The binder covers a patch made mostly of loops on a bacterial N-acetyltransferase domain-containing protein, along with a strand histidine and a short stretch of helix. It is a 63-residue minibinder that meets this surface with three strands and nearby loops. All structures and binding effects described here are computed, and none is measured.

Target sequence: MLWPERLVNAPPPVDLAAGYELCVFQDSDLPGYLALMESAGFIGWTPEKFMQNSGGALPDGIFVIKHVASGAVVATAMANHRAQPLHRFGGELGWVGASPAHQGKGLGRAVCSNVVRCLLERHYRRIYLQTDDWRLAAVKTYLGMGFVPFLHAEDMPERWRAVCAQLKWPFTPDVWPQVVRKVEEQKPA

Starting binder: MEEEKEYTFYMTFLDKKGYVAEEREVKIKEKNQDKAIKKAKKIEKEIKKKNGYSRSYLNYLKE

Modelled complex:
């Protein structure tokens, strides 16, 4: 999904529920961060895996939401530097995790909105995320924030038709960004 | 003669304030990706030093 060009000068608001605090990740947060990621379905994260997955993070670009009463880390997202052929000089909204025990409070939206603001403030022009079709709650959040589908392959219109039908979201592929050129045969040599 | 391939690298440089200051797409012809990466890392380091950038990123599609 892409952050649309029309919203480059309209950073998303960060609306945080009472009883929660949004912070920049500190090394002391790592045990709570790993516990959160496991609870959110990211199995097998060790400190070494965290170091690998955060290698592209911007300085102070890892954000956590803490539950004030318990001190628990309950949501996270990362502002990643991640360029690739489809996203030249791209900034990625990555490694999004939210505690199932704290759902329905807008925490995922708040931390993801903070990442988009971070990337925009740092002068990223290409802001994107990658997610799976089956992550419908997350996709609904990203659409509600202002992210739009990116039609980068021939099967994308039909996949987004199915997703939009399940979410009752308008299916408008003609206004979404796409790769309109003929499909080229490209594999790394 | 070994056939050379063209390898594409994306370089982004942050200024001392942590903002994107420069973006480069660099194409390198070499015999293999490992040699191309070595050249790309050298170019990245030279640009970072010459301009006093605080951080740089090198990205490419791994074979």
């Amino acid at each position: 999904m892409l952050w649309p060009e029309r919203l480059v000068n309209a950073p998303p608001p960060v609306d945080l529920a009472a009883g929660y605090e949004l912070c920049v990740f500190q090394d002391s947060d790592l045990p709570g961060y790993l516990a959160l990621m496991e609870s959110a379905g990211f199995i097998g994260w060790t400190p070494e895996k965290f170091m690998q997955n955060s290698g592209g993070a911007l300085p102070d670009g890892i954000f956590v939401i803490k539950h004030v009463a318990s001190g628990a880390v309950v949501a996270t997202a990362m502002a990643n530097h991640r360029a690739q052929p489809l996203h030249r000089f791209g900034g990625e909204l990555g490694w999004v995790g939210a505690s199932p025990a704290h759902q329905g409070k807008g925490l995922g939206r708040a931390v993801c909105s903070n990442v988009v603001r971070c990337l925009l403030e740092r002068h990223y022009r290409r802001i994107y995320l990658q997610t799976d079709d089956w992550r419908l709650a997350a996709v609904k959040t990203y659409l509600g924030m202002g992210f739009v589908p990116f039609l980068h392959a021939e099967d994308m219109p039909e996949r987004w038709r199915a997703v939009c039908a399940q979410l009752k979201w308008p299916f408008t592929p003609d206004v979404w960004p796409q790769v309109v050129r003929k499909v080229e045969e490209q594999k790394p040599a | 003669m070994e056939e050379e391939k063209e390898y594409t690298f994306y370089m982004t440089f942050l200024d001392k304030k942590g903002y994107v200051a420069e973006e480069r797409e660099v194409k390198i012809k070499e015999k293999n990706q490992d040699k191309a990466i070595k050249k790309a890392k050298k170019i990245e380091k030279e640009i970072k030093k010459k301009n006093g950038y605080s951080r740089s990123y090198l990205n490419y599609l791994k074979e």

Substitutions always refer to the binder. Each mutant is built on, and compared with, the incumbent, the best design so far.

The first mutant, L61F, changes a loop leucine that has no consistent contact with the target. It is predicted to bind far better and becomes the incumbent. The phenylalanine lies against target A83, Q84 and P85, and binder R55 gains contact with target P59. The flat ring probably covers surface that leucine could not, outweighing the loss of binder Y10's contact with target P85 and binder E25's salt bridge to target R88.

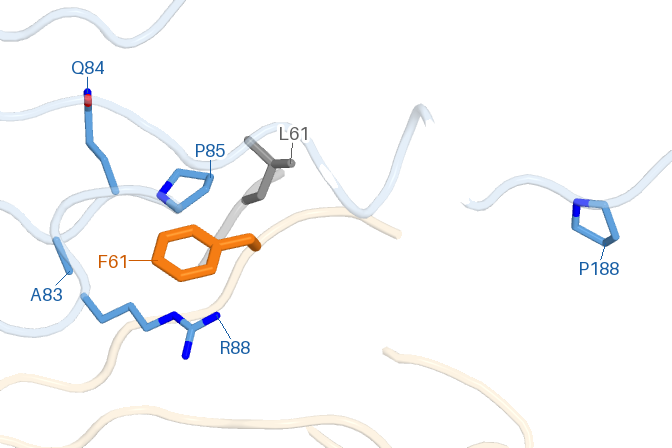
L61F near target A83, Q84 and P85, with the old side chain gray, the new one orange and target residues blue. The close-ups each come from a single predicted structure, whose polar contacts are dashed; the text counts only contacts that most of the models share.

The next mutant combines M11L, L14R, V20Y and R55F. Binder M11 grazes target F89, while L14 and R55 rest on target P59, with R55 also hydrogen-bonding to the target A57 backbone. Binder V20 touches target Y124 and makes backbone hydrogen bonds with target R122 and H123. The combination is expected to reduce affinity sharply. No reliable binding position emerges, and no single substitution can be blamed.

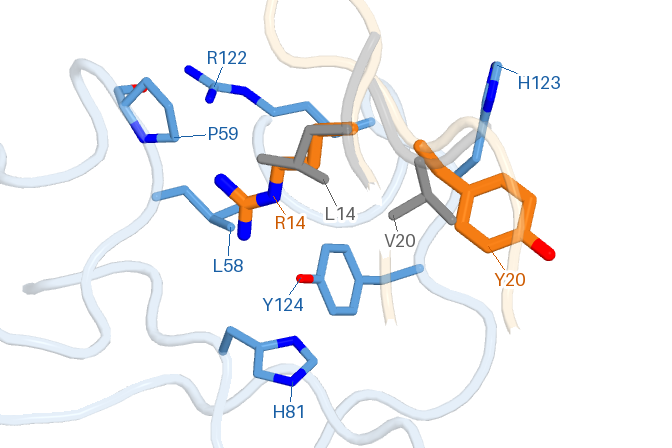
V20Y and L14R, overlaid on the incumbent's pose, near target P59, R122, H123 and Y124.

R24P replaces an arginine in the second strand that only brushes target F89. This mutant is predicted to bind much worse, and its placement on the target is uncertain. Proline lacks a backbone amide hydrogen and fits poorly in strands, so it probably disturbs the binder's sheet.

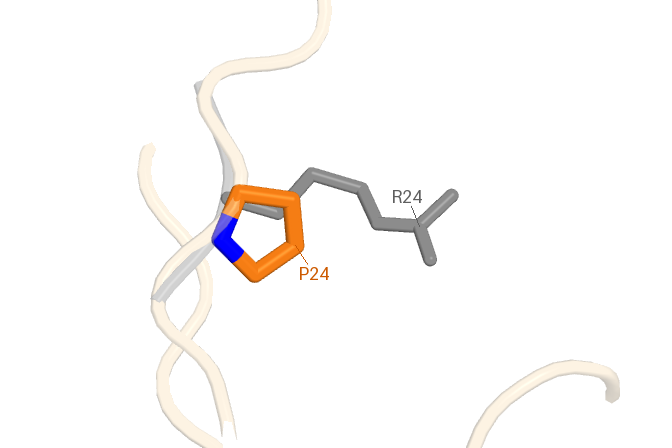
R24P, with no target residue close enough to draw.

G18A adds a methyl group to a loop glycine that lightly touches target R122. It is expected to enhance affinity and is carried forward. The alanine reaches target P59, although binder Y57 loses its hydrogen bond to the target A57 backbone. The added nonpolar contact may explain the gain, as may a stiffer loop.

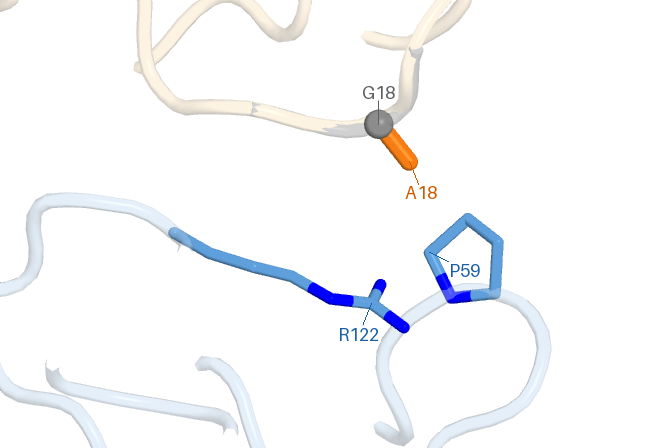
G18A beside target P59 and R122.

N32E alters a loop asparagine with no lasting target contact. Predicted affinity is essentially unchanged, and the incumbent stays. The glutamate also makes no lasting contact, so its charge probably has little to act on.

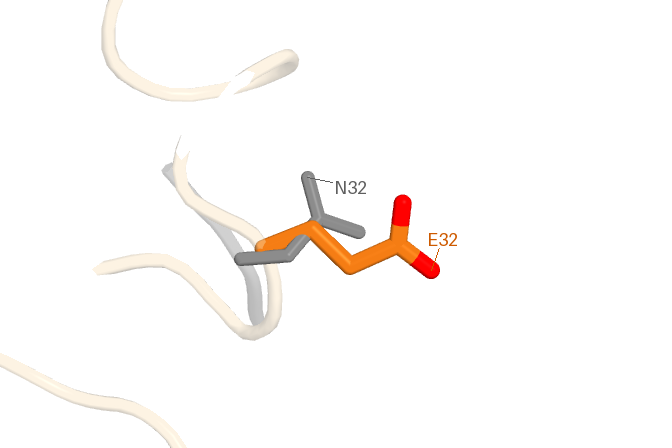
N32E, with no target residue near enough to show.

Y10F, A18R, E23Y and F61V come together. Binder Y10 lies against target R88 and F89, A18 against target P59, E23 against target F89, and F61 against target A83, Q84 and P85. The mutant is predicted to bind far worse. It has no dependable docked arrangement; losing the ring at binder position 61 is one plausible cause, but it is not isolated here.

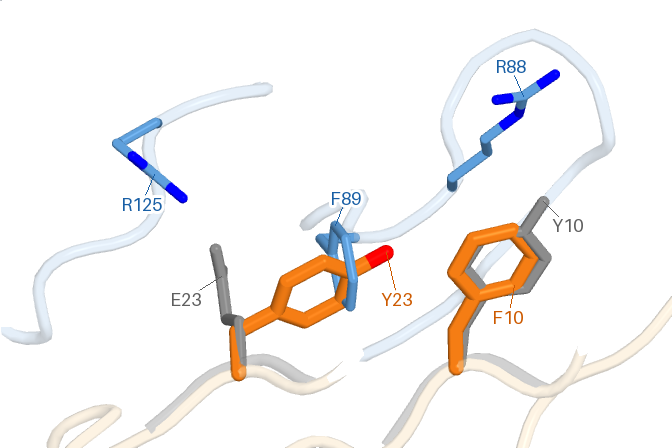
E23Y and Y10F, overlaid on the incumbent's pose, near target R88, F89 and R125.

Another mutant joins Y19K, A21V, E23R and S54A. Binder Y19 touches target R122 and H123, and E23 touches target F89, while A21 and S54 have no regular partner. A large drop in affinity is expected. The complex cannot be modelled with confidence, so the contacts offer no explanation.

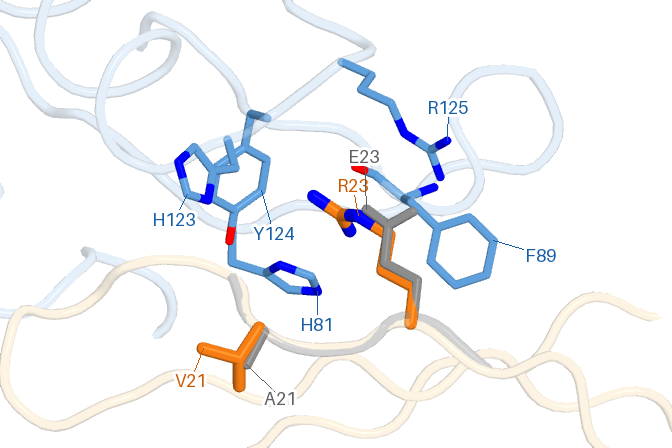
E23R and A21V, overlaid on the incumbent's pose, near target F89, H123, Y124 and R125.

N59V replaces a third-strand asparagine that hydrogen-bonds to target H81 and contacts target A83. The substitution is expected to reduce affinity greatly. Valine still touches target A83, but its nonpolar side chain cannot bond to the histidine. That loss is the likely cause, and a new hydrogen bond from binder Y19 to target E121 does not compensate.

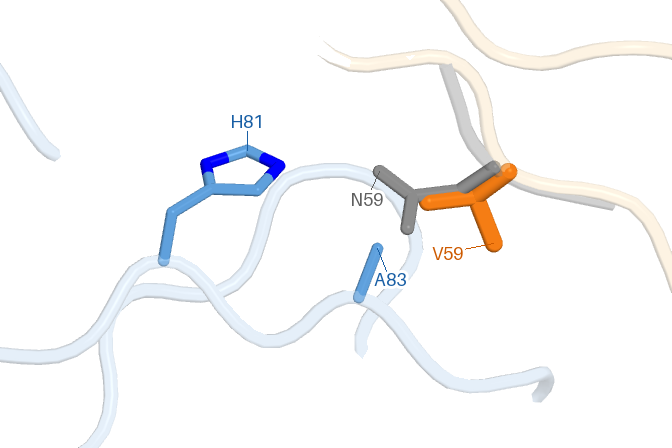
N59V next to target H81 and A83.

F61Y adds a hydroxyl to the ring lying on target A83, Q84 and P85. Predicted binding is much worse. Of those partners, tyrosine keeps only P85, which suggests that the extra polar group prevents the ring from settling as phenylalanine does.

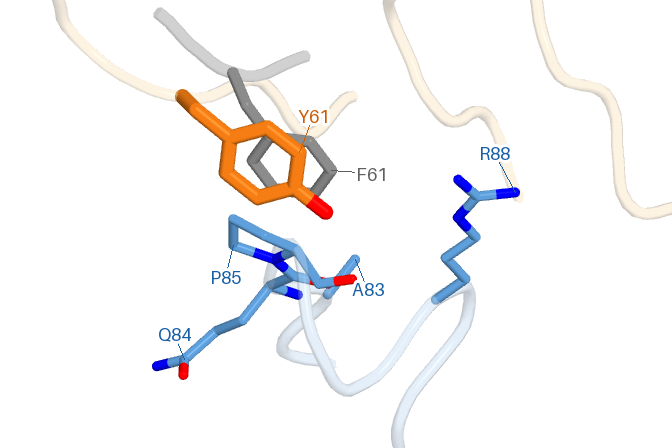
F61Y near target A83, Q84, P85 and R88.

F61L puts the original leucine back in place of that same ring. This mutant is predicted to bind worse. Leucine reaches only target P85, and contacts also disappear between binder L14 and target P59 and between binder Y57 and target L58. Being hydrophobic is apparently not enough here; size and flatness seem to matter too.

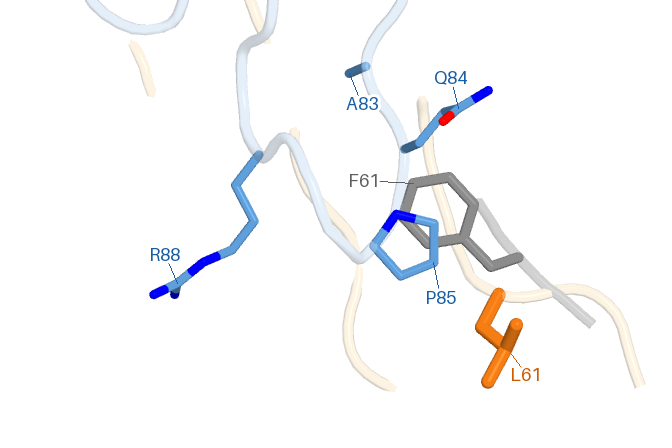
F61L near target A83, Q84, P85 and R88.

R55W exchanges the third-strand arginine that touches target P59 and hydrogen-bonds to the target A57 backbone. It is expected to reduce affinity. Tryptophan keeps the proline contact and loses the hydrogen bond, but binder Y57 now bonds to that backbone, and binder A18 gains contact with target R122. The contacts do not clearly explain the decline, though the bulky indole may fit awkwardly.

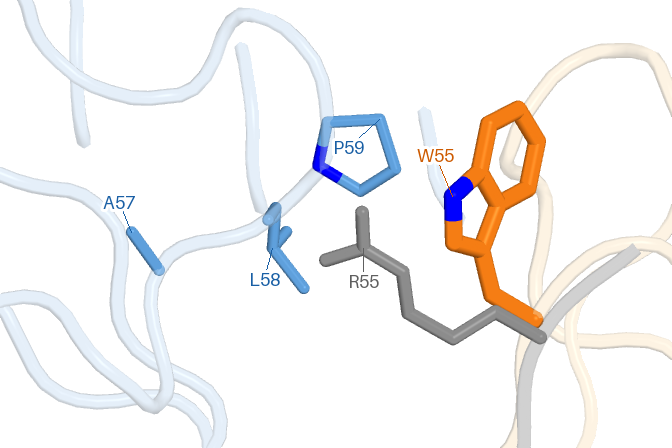
R55W beside target A57, L58 and P59.

L14E, Y19R, R55Q and F61I are made at once. Binder L14 and R55 touch target P59, R55 bonds to the target A57 backbone, Y19 meets target R122 and H123, and F61 covers target A83, Q84 and P85. The mutant is predicted to bind far worse. Its position on the target is unresolved. Removing F61 may contribute, given the single substitutions there, but the other changes could too.

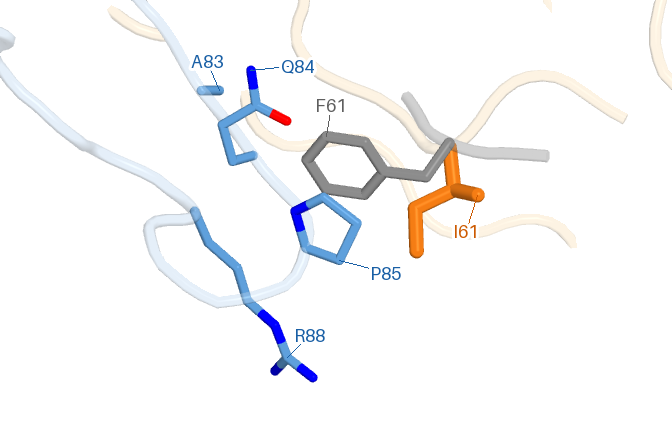
F61I, overlaid on the incumbent's pose, near target A83, Q84, P85 and R88.

The following mutant carries Y19R, E23R, R55Y and N59D. Beforehand, binder Y19 contacts target R122 and H123, and E23 contacts target F89. Binder R55 meets target A57 and P59, while N59 bonds to target H81 and touches target A83. Together the substitutions are expected to enhance affinity, and all four pass into the new incumbent.

Binder R19 and D59 preserve their predecessors' contacts, including the hydrogen bond to target H81, and Y55 keeps target P59 without the backbone bond. Binder R23 retains target F89, bonds to the target H123 backbone and lies against target R125, despite their like charges. Elsewhere, binder A18 gains target R122 and L14 loses target P59. The longer reach of R23 may help, but no substitution can be credited alone. Y19R and E23R each appeared in a mutant predicted to bind far worse, so a group's outcome need not describe its members.

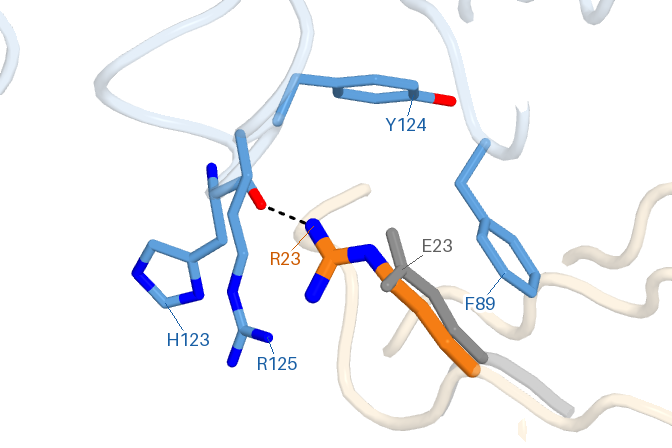
E23R among target F89, H123, Y124 and R125.

Y57A trims a third-strand tyrosine resting against target L58 and H81. The mutant is predicted to bind worse. Alanine keeps the histidine contact but not the leucine, and binder A18 loses target R122. The ring probably fills space that a methyl group cannot.

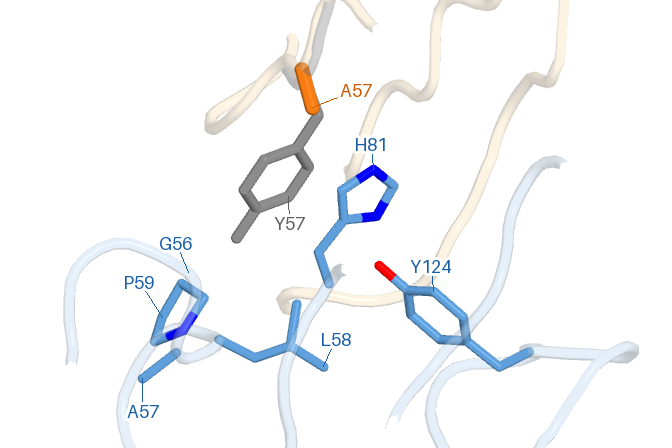
Y57A near target L58, P59 and H81.

R24E reverses the charge of the arginine that skims target F89. Expected affinity stays about the same, and the substitution is not kept. Glutamate makes equally marginal contact. This tolerance supports the inference that proline's effect here arose from the backbone.

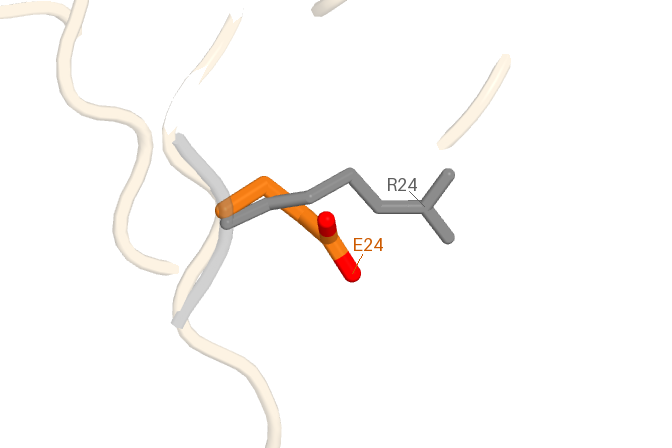
R24E, with no target residue within drawing range.

R19K swaps the loop arginine lying along target R122 and H123. The mutant is predicted to bind about as well, leaving the incumbent in place. Lysine keeps the same partners, so arginine's guanidinium group seems dispensable.

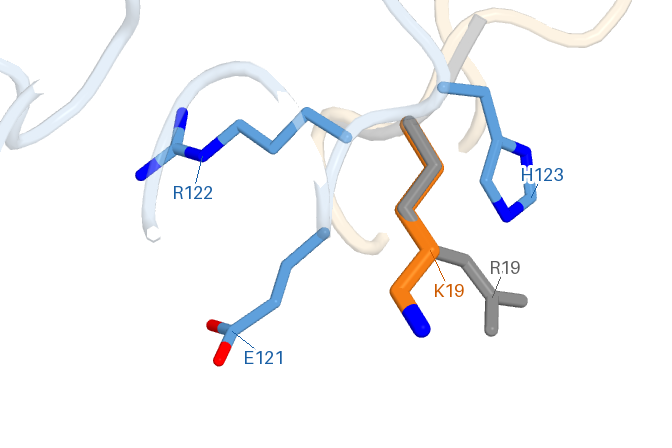
R19K near target E121, R122 and H123.

The best design overall carries G18A, Y19R, E23R, R55Y, N59D and L61F. It is predicted to bind far better than the starting binder, with a confidently modelled interface.

Final binder: MEEEKEYTFYMTFLDKKARVAERREVKIKEKNQDKAIKKAKKIEKEIKKKNGYSYSYLDYFKE

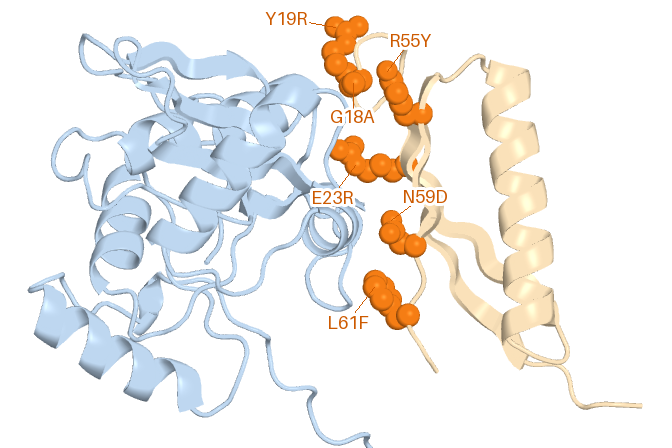
The final complex, with the target pale blue, the binder pale orange and side chains that differ from the start as orange spheres.

Against this target, the predictions favor phenylalanine at binder position 61, covering target A83, Q84 and P85. They favor a hydrogen-bonding side chain at binder 59, asparagine or aspartate, facing target H81. At binder 57, tyrosine is preferred to alanine beside target L58, and at binder 18, alanine is preferred to glycine beside target P59.

Binder 19 accepts arginine or lysine along target R122 and H123, while R23 and Y55 are supported only as part of a group. Binder Y10 against target R88 and F89, T12 against target H81, and the V20 backbone bonds to target R122 and H123 complete the modelled interface, though none is tested alone. Added negative charge at binder 24 or 32 makes little predicted difference. The predictions argue against tyrosine or leucine at binder 61, valine at 59, tryptophan at 55 and proline in the strand at 24.